The target is a bacterial N-acetyltransferase: MTIQQSDDGKHGTFQLFEGKVLAGEMAYTWAGDEMLIIDHTDVNEDFRGQGVGRKLLDELIAFVRERQVKVIPLCPFAKSVFDKDPSIRDVLKV

The starting binder is a nanobody, numbered sequentially along its chain: QVQLVESGGGLVQAGGSLRLSCAASGSIFGFKLLGWYRQAPGKQRELVAAIIRDYPDYYADSVKGRFTLSRDNAKNTVYLQMNSLKPEDTAVYYCNVLLRDHYWGQGTQVTVSS

The two are predicted to dock like this:
Amino acid sequence: MTIQQSDDGKHGTFQLFEGKVLAGEMAYTWAGDEMLIIDHTDVNEDFRGQGVGRKLLDELIAFVRERQVKVIPLCPFAKSVFDKDPSIRDVLKV
Amino acid sequence: QVQLVESGGGLVQAGGSLRLSCAASGSIFGFKLLGWYRQAPGKQRELVAAIIRDYPDYYADSVKGRFTLSRDNAKNTVYLQMNSLKPEDTAVYYCNVLLRDHYWGQGTQVTVSS
Repeated sequence: MTIQQSDDGKHGTFQLFEGKVLAGEMAYTWAGDEMLIIDHTDVNEDFRGQGVGRKLLDELIAFVRERQVKVIPLCPFAKSVFDKDPSIRDVLKV
Repeated sequence: QVQLVESGGGLVQAGGSLRLSCAASGSIFGFKLLGWYRQAPGKQRELVAAIIRDYPDYYADSVKGRFTLSRDNAKNTVYLQMNSLKPEDTAVYYCNVLLRDHYWGQGTQVTVSS
């Protein structure tokens, strides 16, 4: 599986591919140079139960840590992971 | 579509106060972010304060304790109360709502003299 990122300066996505098949997507919107909002996470039904959402979130976390960007998780999936895992809360905007 | 009109900017001495208003026309139901950005000459636009859907209000570190957001739903208006103003608060202040995309007001000038 490979993750591709696209970002046009206003919106961005992380997409997980199994070959040419999209397994899932996490979309975000910039709210400032140092803050982004996680909008939604969509997982292809055929890939449910394979940790696609968490793999996408982990890639986004690596991205924001490297750039010292803070995250607001409006996406329910992402919010639930932050609620359960203190080890990634360093990137949350509080 | 959404239109935003700011008012309340002006010239004020350091230590003074201003209250910015932003009246929205059109629906802002389901907004992700509703608040204020500012841009000082020669600097990038920065988020100052915002109401975030289902999340604590955002305040930039430089304005915490001095600036306060409020909202009048009946008037479809968001306010920024700016107290203890400093010269470094001088900027054009823009109202913004984030739905799918950002919608911007025209901006209102705030100038704080020493």

All structures and binding effects described here come from computation, and none has been measured.

Problem: In the nanobody's CDR2, Arg53 only grazes target Leu74. What happens when a variant changes Arg53 to Leu?

Solution: Predicted binding is reduced, so the starting design remains the parent, the design on which the next variant is built. Leu53 also just brushes Leu74, while binder Ile52 gains contact with it. A hydrophobic side chain may have little to bury here, though the contacts do not explain the drop.

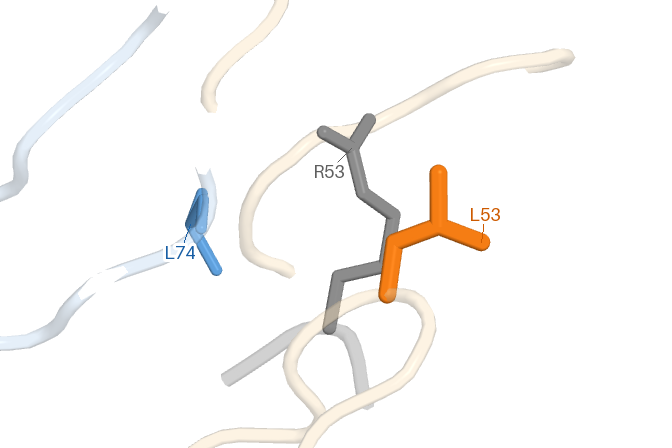
Arg53 to Leu beside target Leu74, with the old side chain gray, the new one orange and target residues blue. These views use one predicted model apiece and draw its polar contacts as dashes; the text follows the consensus of the predictions, so the two can differ.

Problem: Lys32 in CDR1 forms a salt bridge with target Asp39 and lies against target Leu74. How does Lys32 to Leu fare?

Solution: It scores below the parent. Leu32 keeps the Leu74 contact but cannot pair with Asp39. The nanobody shifts, its Ile52 reaching Leu74 while its Tyr37 loses a hydrogen bond to target Ala31 and its Leu47 leaves target Met35. In this setting, the new packing apparently cannot repay those losses.

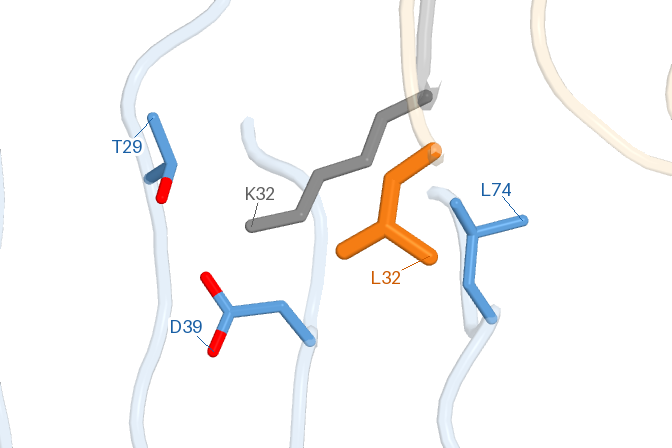
Lys32 to Leu, with target Thr29, Asp39 and Leu74.

Problem: Leu33 in CDR1 makes only glancing contact with target Ala31 and Ile37. What does Leu33 to Ala do?

Solution: Predicted affinity is far lower, and no reliable binding arrangement emerges. Such light contacts hardly explain this. Leucine may support the shape of the binding surface in a way that alanine's methyl group cannot.

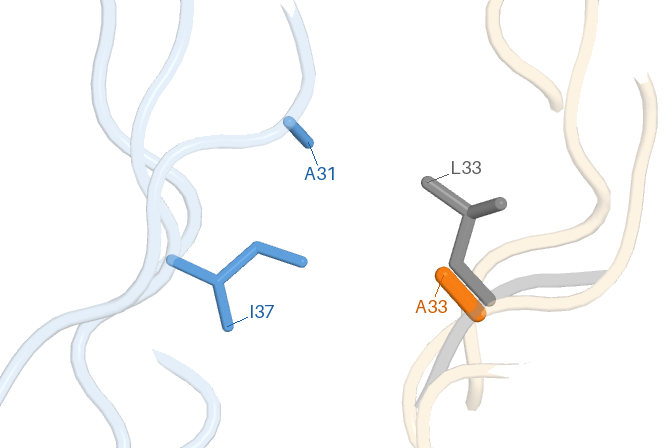
Leu33 to Ala, with target Ala31 and Ile37.

Problem: Tyr55 in CDR2 rests against target Ile72, Pro73 and Lys93, and hydrogen-bonds to the Lys93 backbone. What follows from Tyr55 to Gly?

Solution: The variant underperforms in silico. Gly55 holds no lasting contact, although binder Lys32 and Arg53 add packing on target Asp39 and Leu74, respectively. Losing both a broad ring and a hydrogen bond is the likely cost.

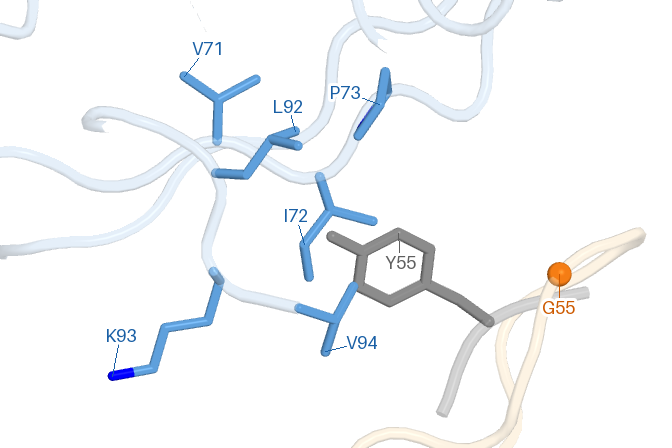
Tyr55 to Gly, with target residues including Ile72, Pro73 and Lys93.

Problem: At the same site, against target Ile72, Pro73 and Lys93, how does Tyr55 to Ile compare with the parent?

Solution: Predicted binding is reduced. Ile55 reaches only Ile72, suggesting that hydrophobic character cannot stand in for tyrosine's length, flat face and hydroxyl.

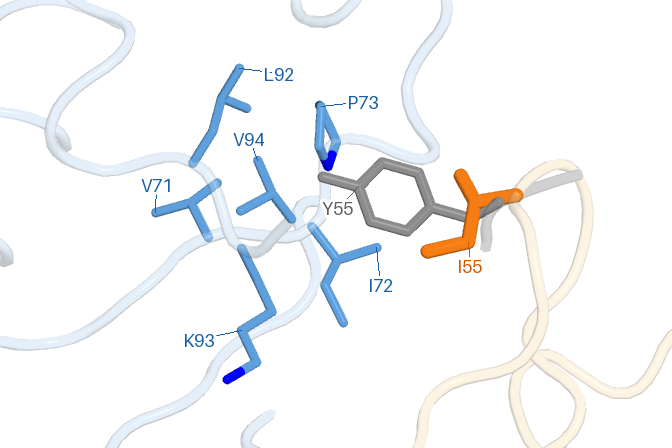
Tyr55 to Ile, with target residues including Ile72, Pro73 and Lys93.

Problem: Leu33 sits at the fringe of target Ala31 and Ile37. What is the effect of a larger side chain, Leu33 to Phe?

Solution: This variant scores far below the parent and cannot be placed on the target with confidence. With both alanine and phenylalanine disfavored, the position seems to need a particular size and shape.

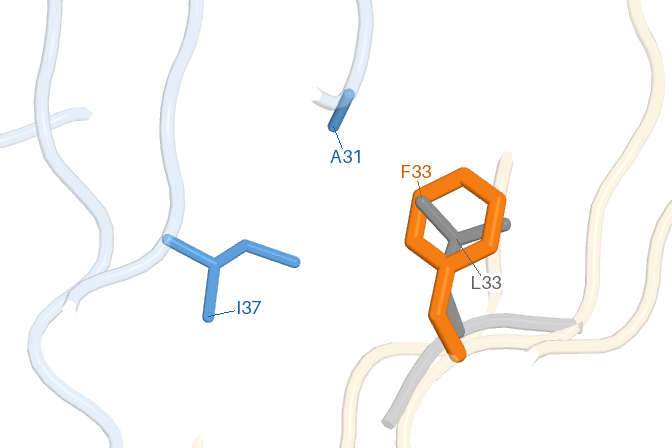
Leu33 to Phe, overlaid on the parent's pose, with target Ala31 and Ile37.

Problem: Asp101 in CDR3 hydrogen-bonds to target His11. What comes of Asp101 to Ile?

Solution: Predicted affinity is lower. Ile101 finds no stable partner, and the nanobody moves. Binder Leu33 meets target Leu74, and framework Arg45 and Glu46 engage target His11 and Lys10, but binder Lys32 loses its salt bridge and Tyr37 leaves target Ala31. The polar bond, which isoleucine cannot make, probably helps hold the original orientation.

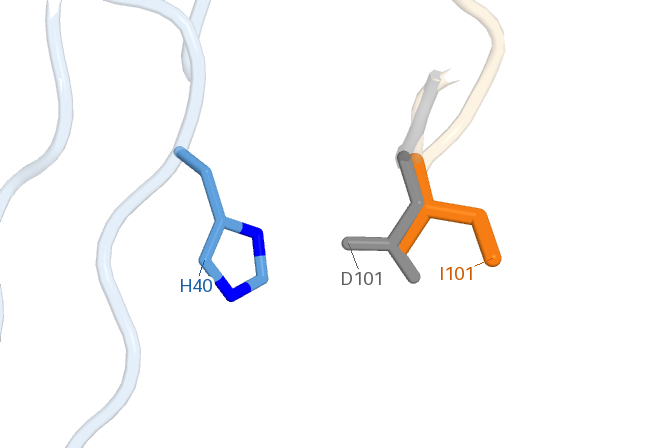
Asp101 to Ile near target His40, with the old binder overlaid on the new pose.

Problem: Also in CDR3, Leu98 lies against target Thr29. How does Leu98 to Asn change things?

Solution: It scores below the parent. Asn98 keeps no consistent contact, and the binder shifts, again giving up the Lys32 salt bridge and Tyr37's hold on target Ala31. New packing on target Leu74, Lys10 and Ala31 does not compensate. A shorter, polar side chain is probably a poor substitute for leucine's nonpolar surface.

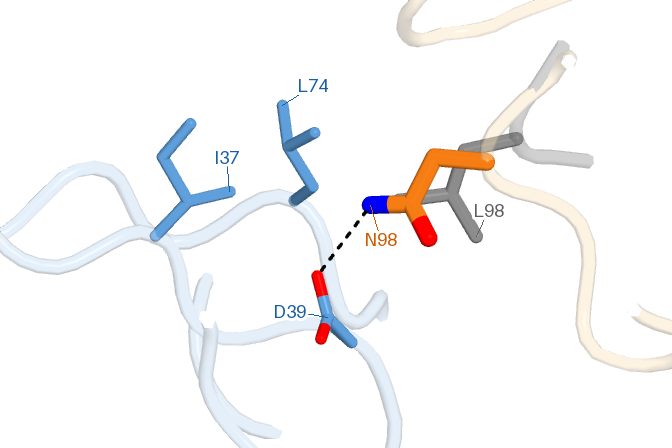
Leu98 to Asn near target Ile37, Asp39 and Leu74, with the old binder overlaid on the new pose.

Problem: Ile52 in CDR2 contacts Ile72 on a target strand. What does a change of isomer, Ile52 to Leu, bring?

Solution: Predicted binding is improved, and this variant becomes the parent. Leu52 still touches Ile72. Binder Tyr55 loses its hydrogen bond to target Lys93 but gains packing on target Leu74 and Lys79, while binder Lys32 adds packing on target Asp39. Leucine branches farther from the backbone than isoleucine, which may let its neighbors settle more closely.

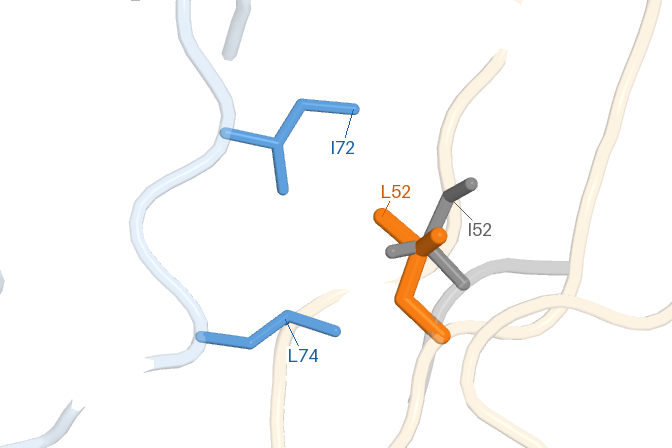
Ile52 to Leu, with target Ile72 and Leu74.

Problem: In this parent, Leu33 packs against target Ile37. How does a similar swap, Leu33 to Ile, turn out?

Solution: Predicted affinity falls sharply, with no dependable model of the complex. Since the two side chains match in size and are both hydrophobic, the position of the branch probably matters.

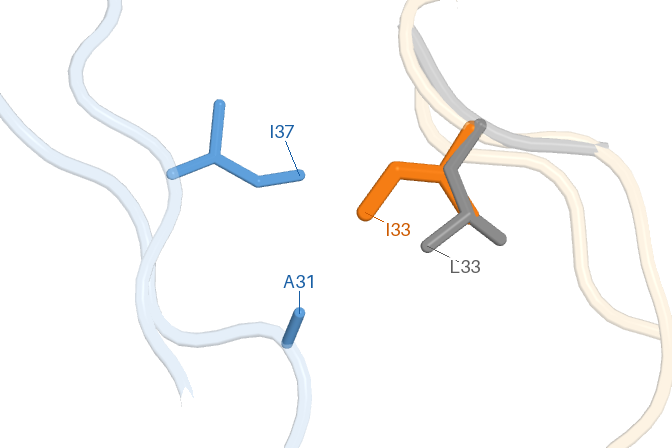
Leu33 to Ile, overlaid on the parent's pose, with target Ala31 and Ile37.

Problem: With Leu33 still against target Ile37, what happens on introducing a charge, Leu33 to Arg?

Solution: The variant badly underperforms in silico, and its placement is uncertain. A long, charged side chain is likely ill suited to this nonpolar spot, though even the nonpolar replacements are disfavored.

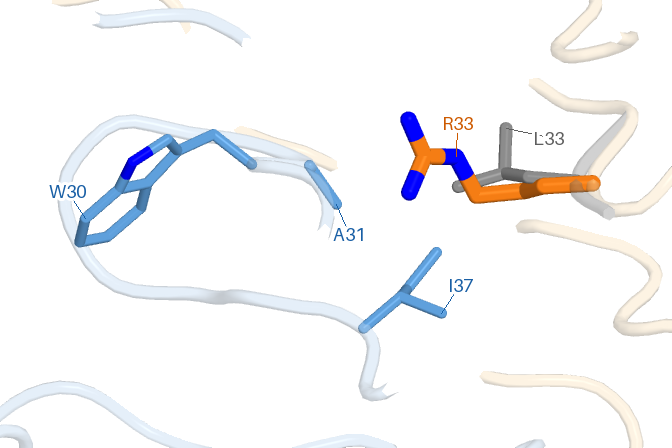
Leu33 to Arg, overlaid on the parent's pose, with target Trp30, Ala31 and Ile37.

Problem: Leu52 rests on target Ile72. What is the result of Leu52 to Thr?

Solution: Predicted binding is greatly reduced. Thr52 still touches Ile72, but binder Lys32 loses its packing on target Asp39, and binder Arg100 loses packing and a backbone hydrogen bond with target His11. Threonine is smaller, more polar and branched near the backbone, so it may seat the nanobody less well.

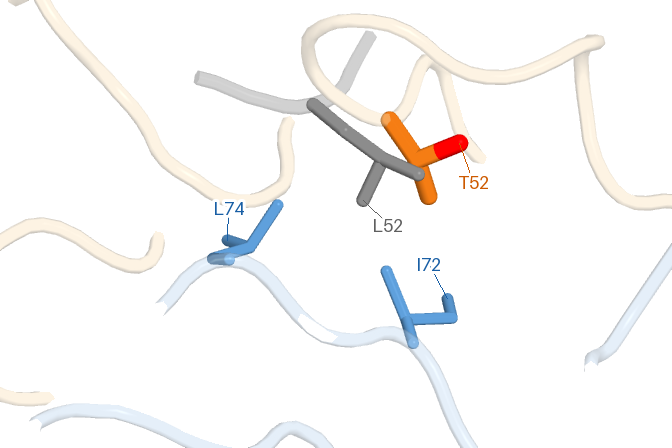
Leu52 to Thr, with target Ile72 and Leu74.

Problem: Tyr58 in CDR2 leans on target Met35 and Lys93. How does Tyr58 to Trp perform?

Solution: It scores far below the parent. Trp58 keeps both contacts, while binder Arg100 stops packing against target His11. The larger ring may fit awkwardly, but the contacts leave the size of the drop unexplained.

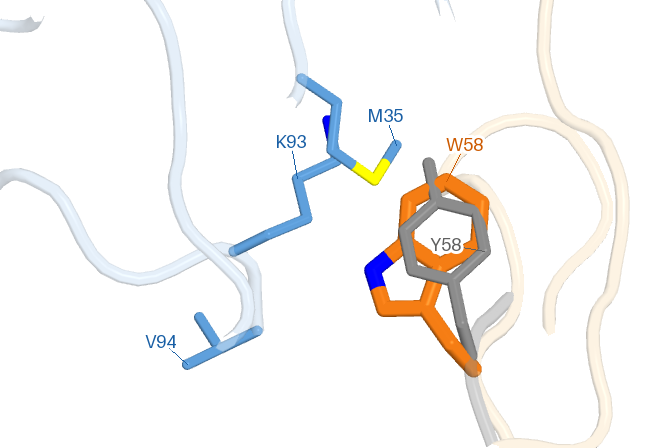
Tyr58 to Trp, with target Met35, Lys93 and Val94.

Problem: In the Leu52 parent, Lys32 packs against target Asp39 and Leu74 and forms a salt bridge with Asp39. What does Lys32 to Leu do here?

Solution: Predicted affinity is much higher, and the variant becomes the parent. Leu32 keeps the Leu74 contact as the nanobody repositions. Binder Leu33 moves from target Ile37 to Leu74, and framework Arg45 and Leu47 form backbone-to-backbone hydrogen bonds with target Gly32 and Ala31, respectively. Binder Tyr37 and Gln44 give up hydrogen bonds to target Ala31 and Asp33.

Hydrophobic packing and backbone pairing appear to outweigh the lost salt bridge. The same replacement reduces predicted binding when position 52 is isoleucine, so its benefit depends on the Leu52 background.

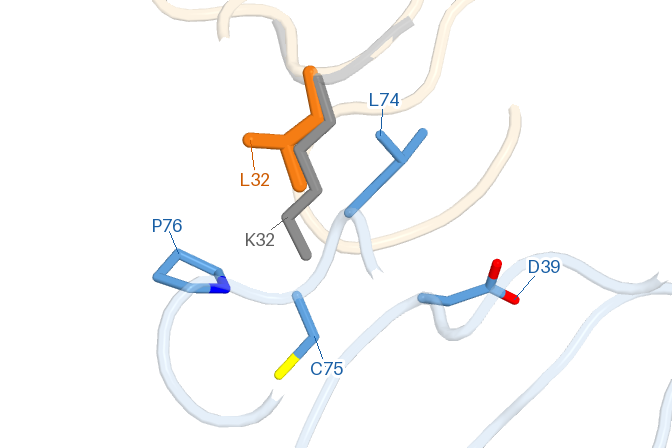
Lys32 to Leu near target Asp39, Leu74, Cys75 and Pro76, with the old binder overlaid on the new pose.

Problem: His102 in CDR3 now hydrogen-bonds to target Thr29 and Asp39 and packs against Thr29. What about His102 to Tyr?

Solution: Predicted binding drops steeply, and no convincing arrangement is found. Histidine offers two nitrogens on a compact ring, and the longer tyrosine, with its single hydroxyl, probably cannot serve both partners.

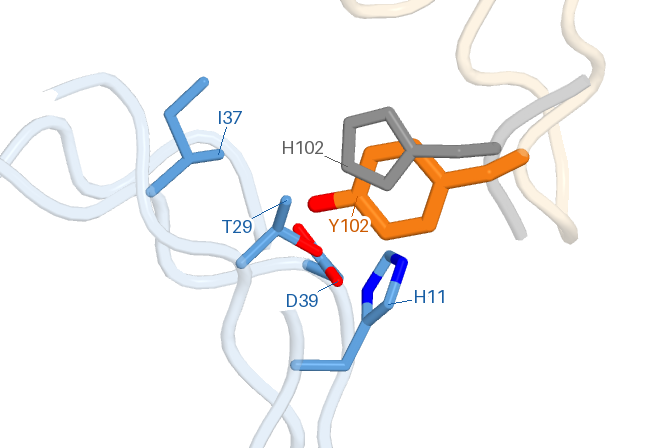
His102 to Tyr, overlaid on the parent's pose, with target His11, Thr29, Ile37 and Asp39.

Problem: Tyr55 now covers target Pro73, Leu74, Lys79 and Val94, and hydrogen-bonds to the Pro73 backbone. How does Tyr55 to Gln fare?

Solution: It scores well below the parent, without a trustworthy bound position. Glutamine can form hydrogen bonds but, like glycine and isoleucine, lacks the aromatic ring that seems necessary to span this patch.

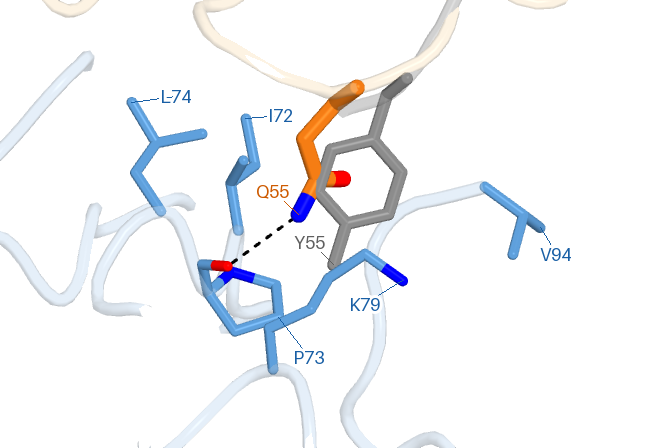
Tyr55 to Gln, with target Ile72, Pro73, Leu74, Lys79 and Val94.

Problem: Arg100 in CDR3 lies against target His40, hydrogen-bonds to it through backbone and side chain, and forms a salt bridge with target Asp42. What follows from Arg100 to Thr?

Solution: Predicted affinity is far lower, and the complex cannot be modelled reliably. Short, neutral threonine cannot form the salt bridge and probably covers much less of His40.

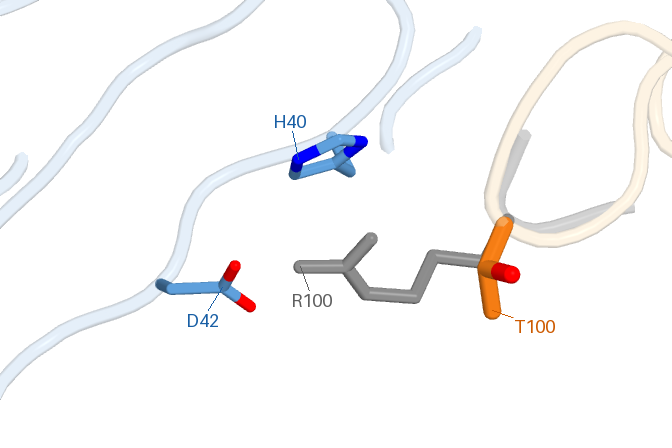
Arg100 to Thr, overlaid on the parent's pose, with target His40 and Asp42.

Problem: Leu52 now sits against target Leu74. What is the effect of Leu52 to Phe?

Solution: The variant underperforms in silico by a wide margin. Phe52 reaches target Ile37 and Ile72 as well as Leu74, but the nanobody shifts. Its Leu33 returns from Leu74 to Ile37, its Tyr55 meets Ile72, and its Tyr37 bonds to target Ala31 again, while the backbone bonds of Arg45 and Leu47 disappear. The bulky ring apparently gains local contact at the expense of the better overall arrangement.

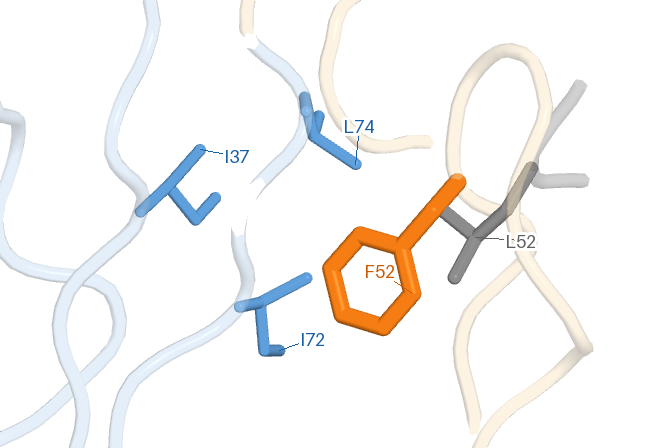
Leu52 to Phe, with target Ile37, Ile72 and Leu74.

Problem: Leu33 also contacts target Leu74 in this parent. With that partner, what does Leu33 to Ile do?

Solution: Predicted binding is greatly reduced, and the nanobody has no well-defined position. Isoleucine is disfavored whether the parent's Leu33 faces target Ile37 or Leu74, which suggests that leucine's shape may also support the nanobody's own surface.

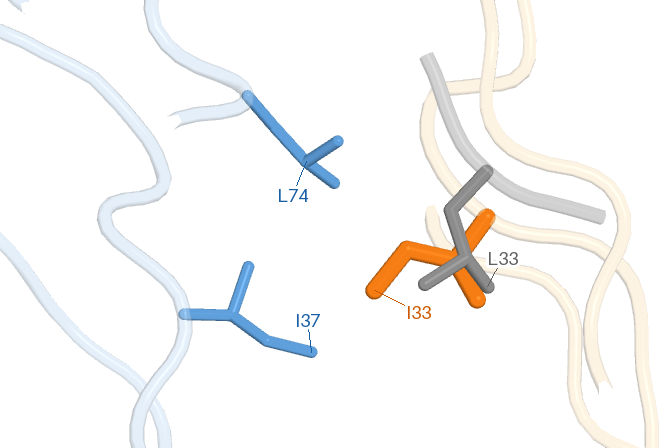
Leu33 to Ile, with target Ile37 and Leu74.

The best design overall carries Ile52 to Leu and Lys32 to Leu. It scores far above the starting nanobody, and its interface is predicted with confidence.

Its sequence is: QVQLVESGGGLVQAGGSLRLSCAASGSIFGFLLLGWYRQAPGKQRELVAAILRDYPDYYADSVKGRFTLSRDNAKNTVYLQMNSLKPEDTAVYYCNVLLRDHYWGQGTQVTVSS

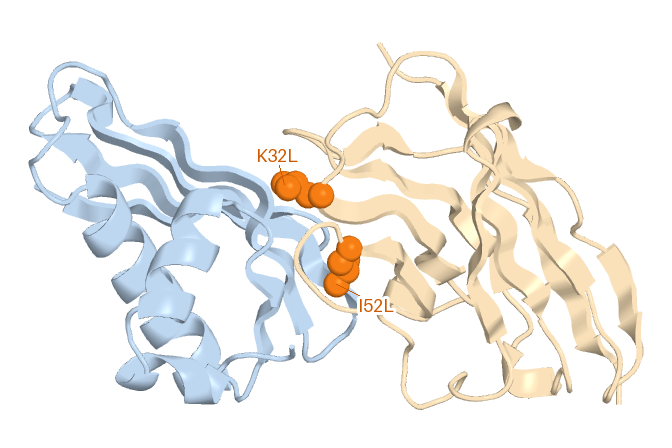
The final complex, with the target pale blue, the binder pale orange and side chains that differ from the start as orange spheres.

The predictions favor a hydrophobic cluster around the target's loop residue Leu74, made of binder leucines 32, 33, 52 and 98, with Leu32 helping only once Leu52 is present. Beside it, they favor tyrosine at binder position 55, spanning target Pro73, Leu74, Lys79 and Val94, and at 58, against target Met35 and Lys93.

Along the target's strands, the favored contacts are largely polar: a long, positive Arg100 for target His40 and Asp42, and a compact, hydrogen-bonding His102 for target Thr29 and Asp39. The framework completes the interface through backbone bonds from Arg45 and Leu47 to target Gly32 and Ala31.

The predictions argue against replacing Leu33, removing the ring at 55, shortening Arg100, placing branching near the backbone at 52, or adding bulk at 52, 58 or 102. They favor side chains whose shape preserves the whole arrangement, even over those that touch more of the target.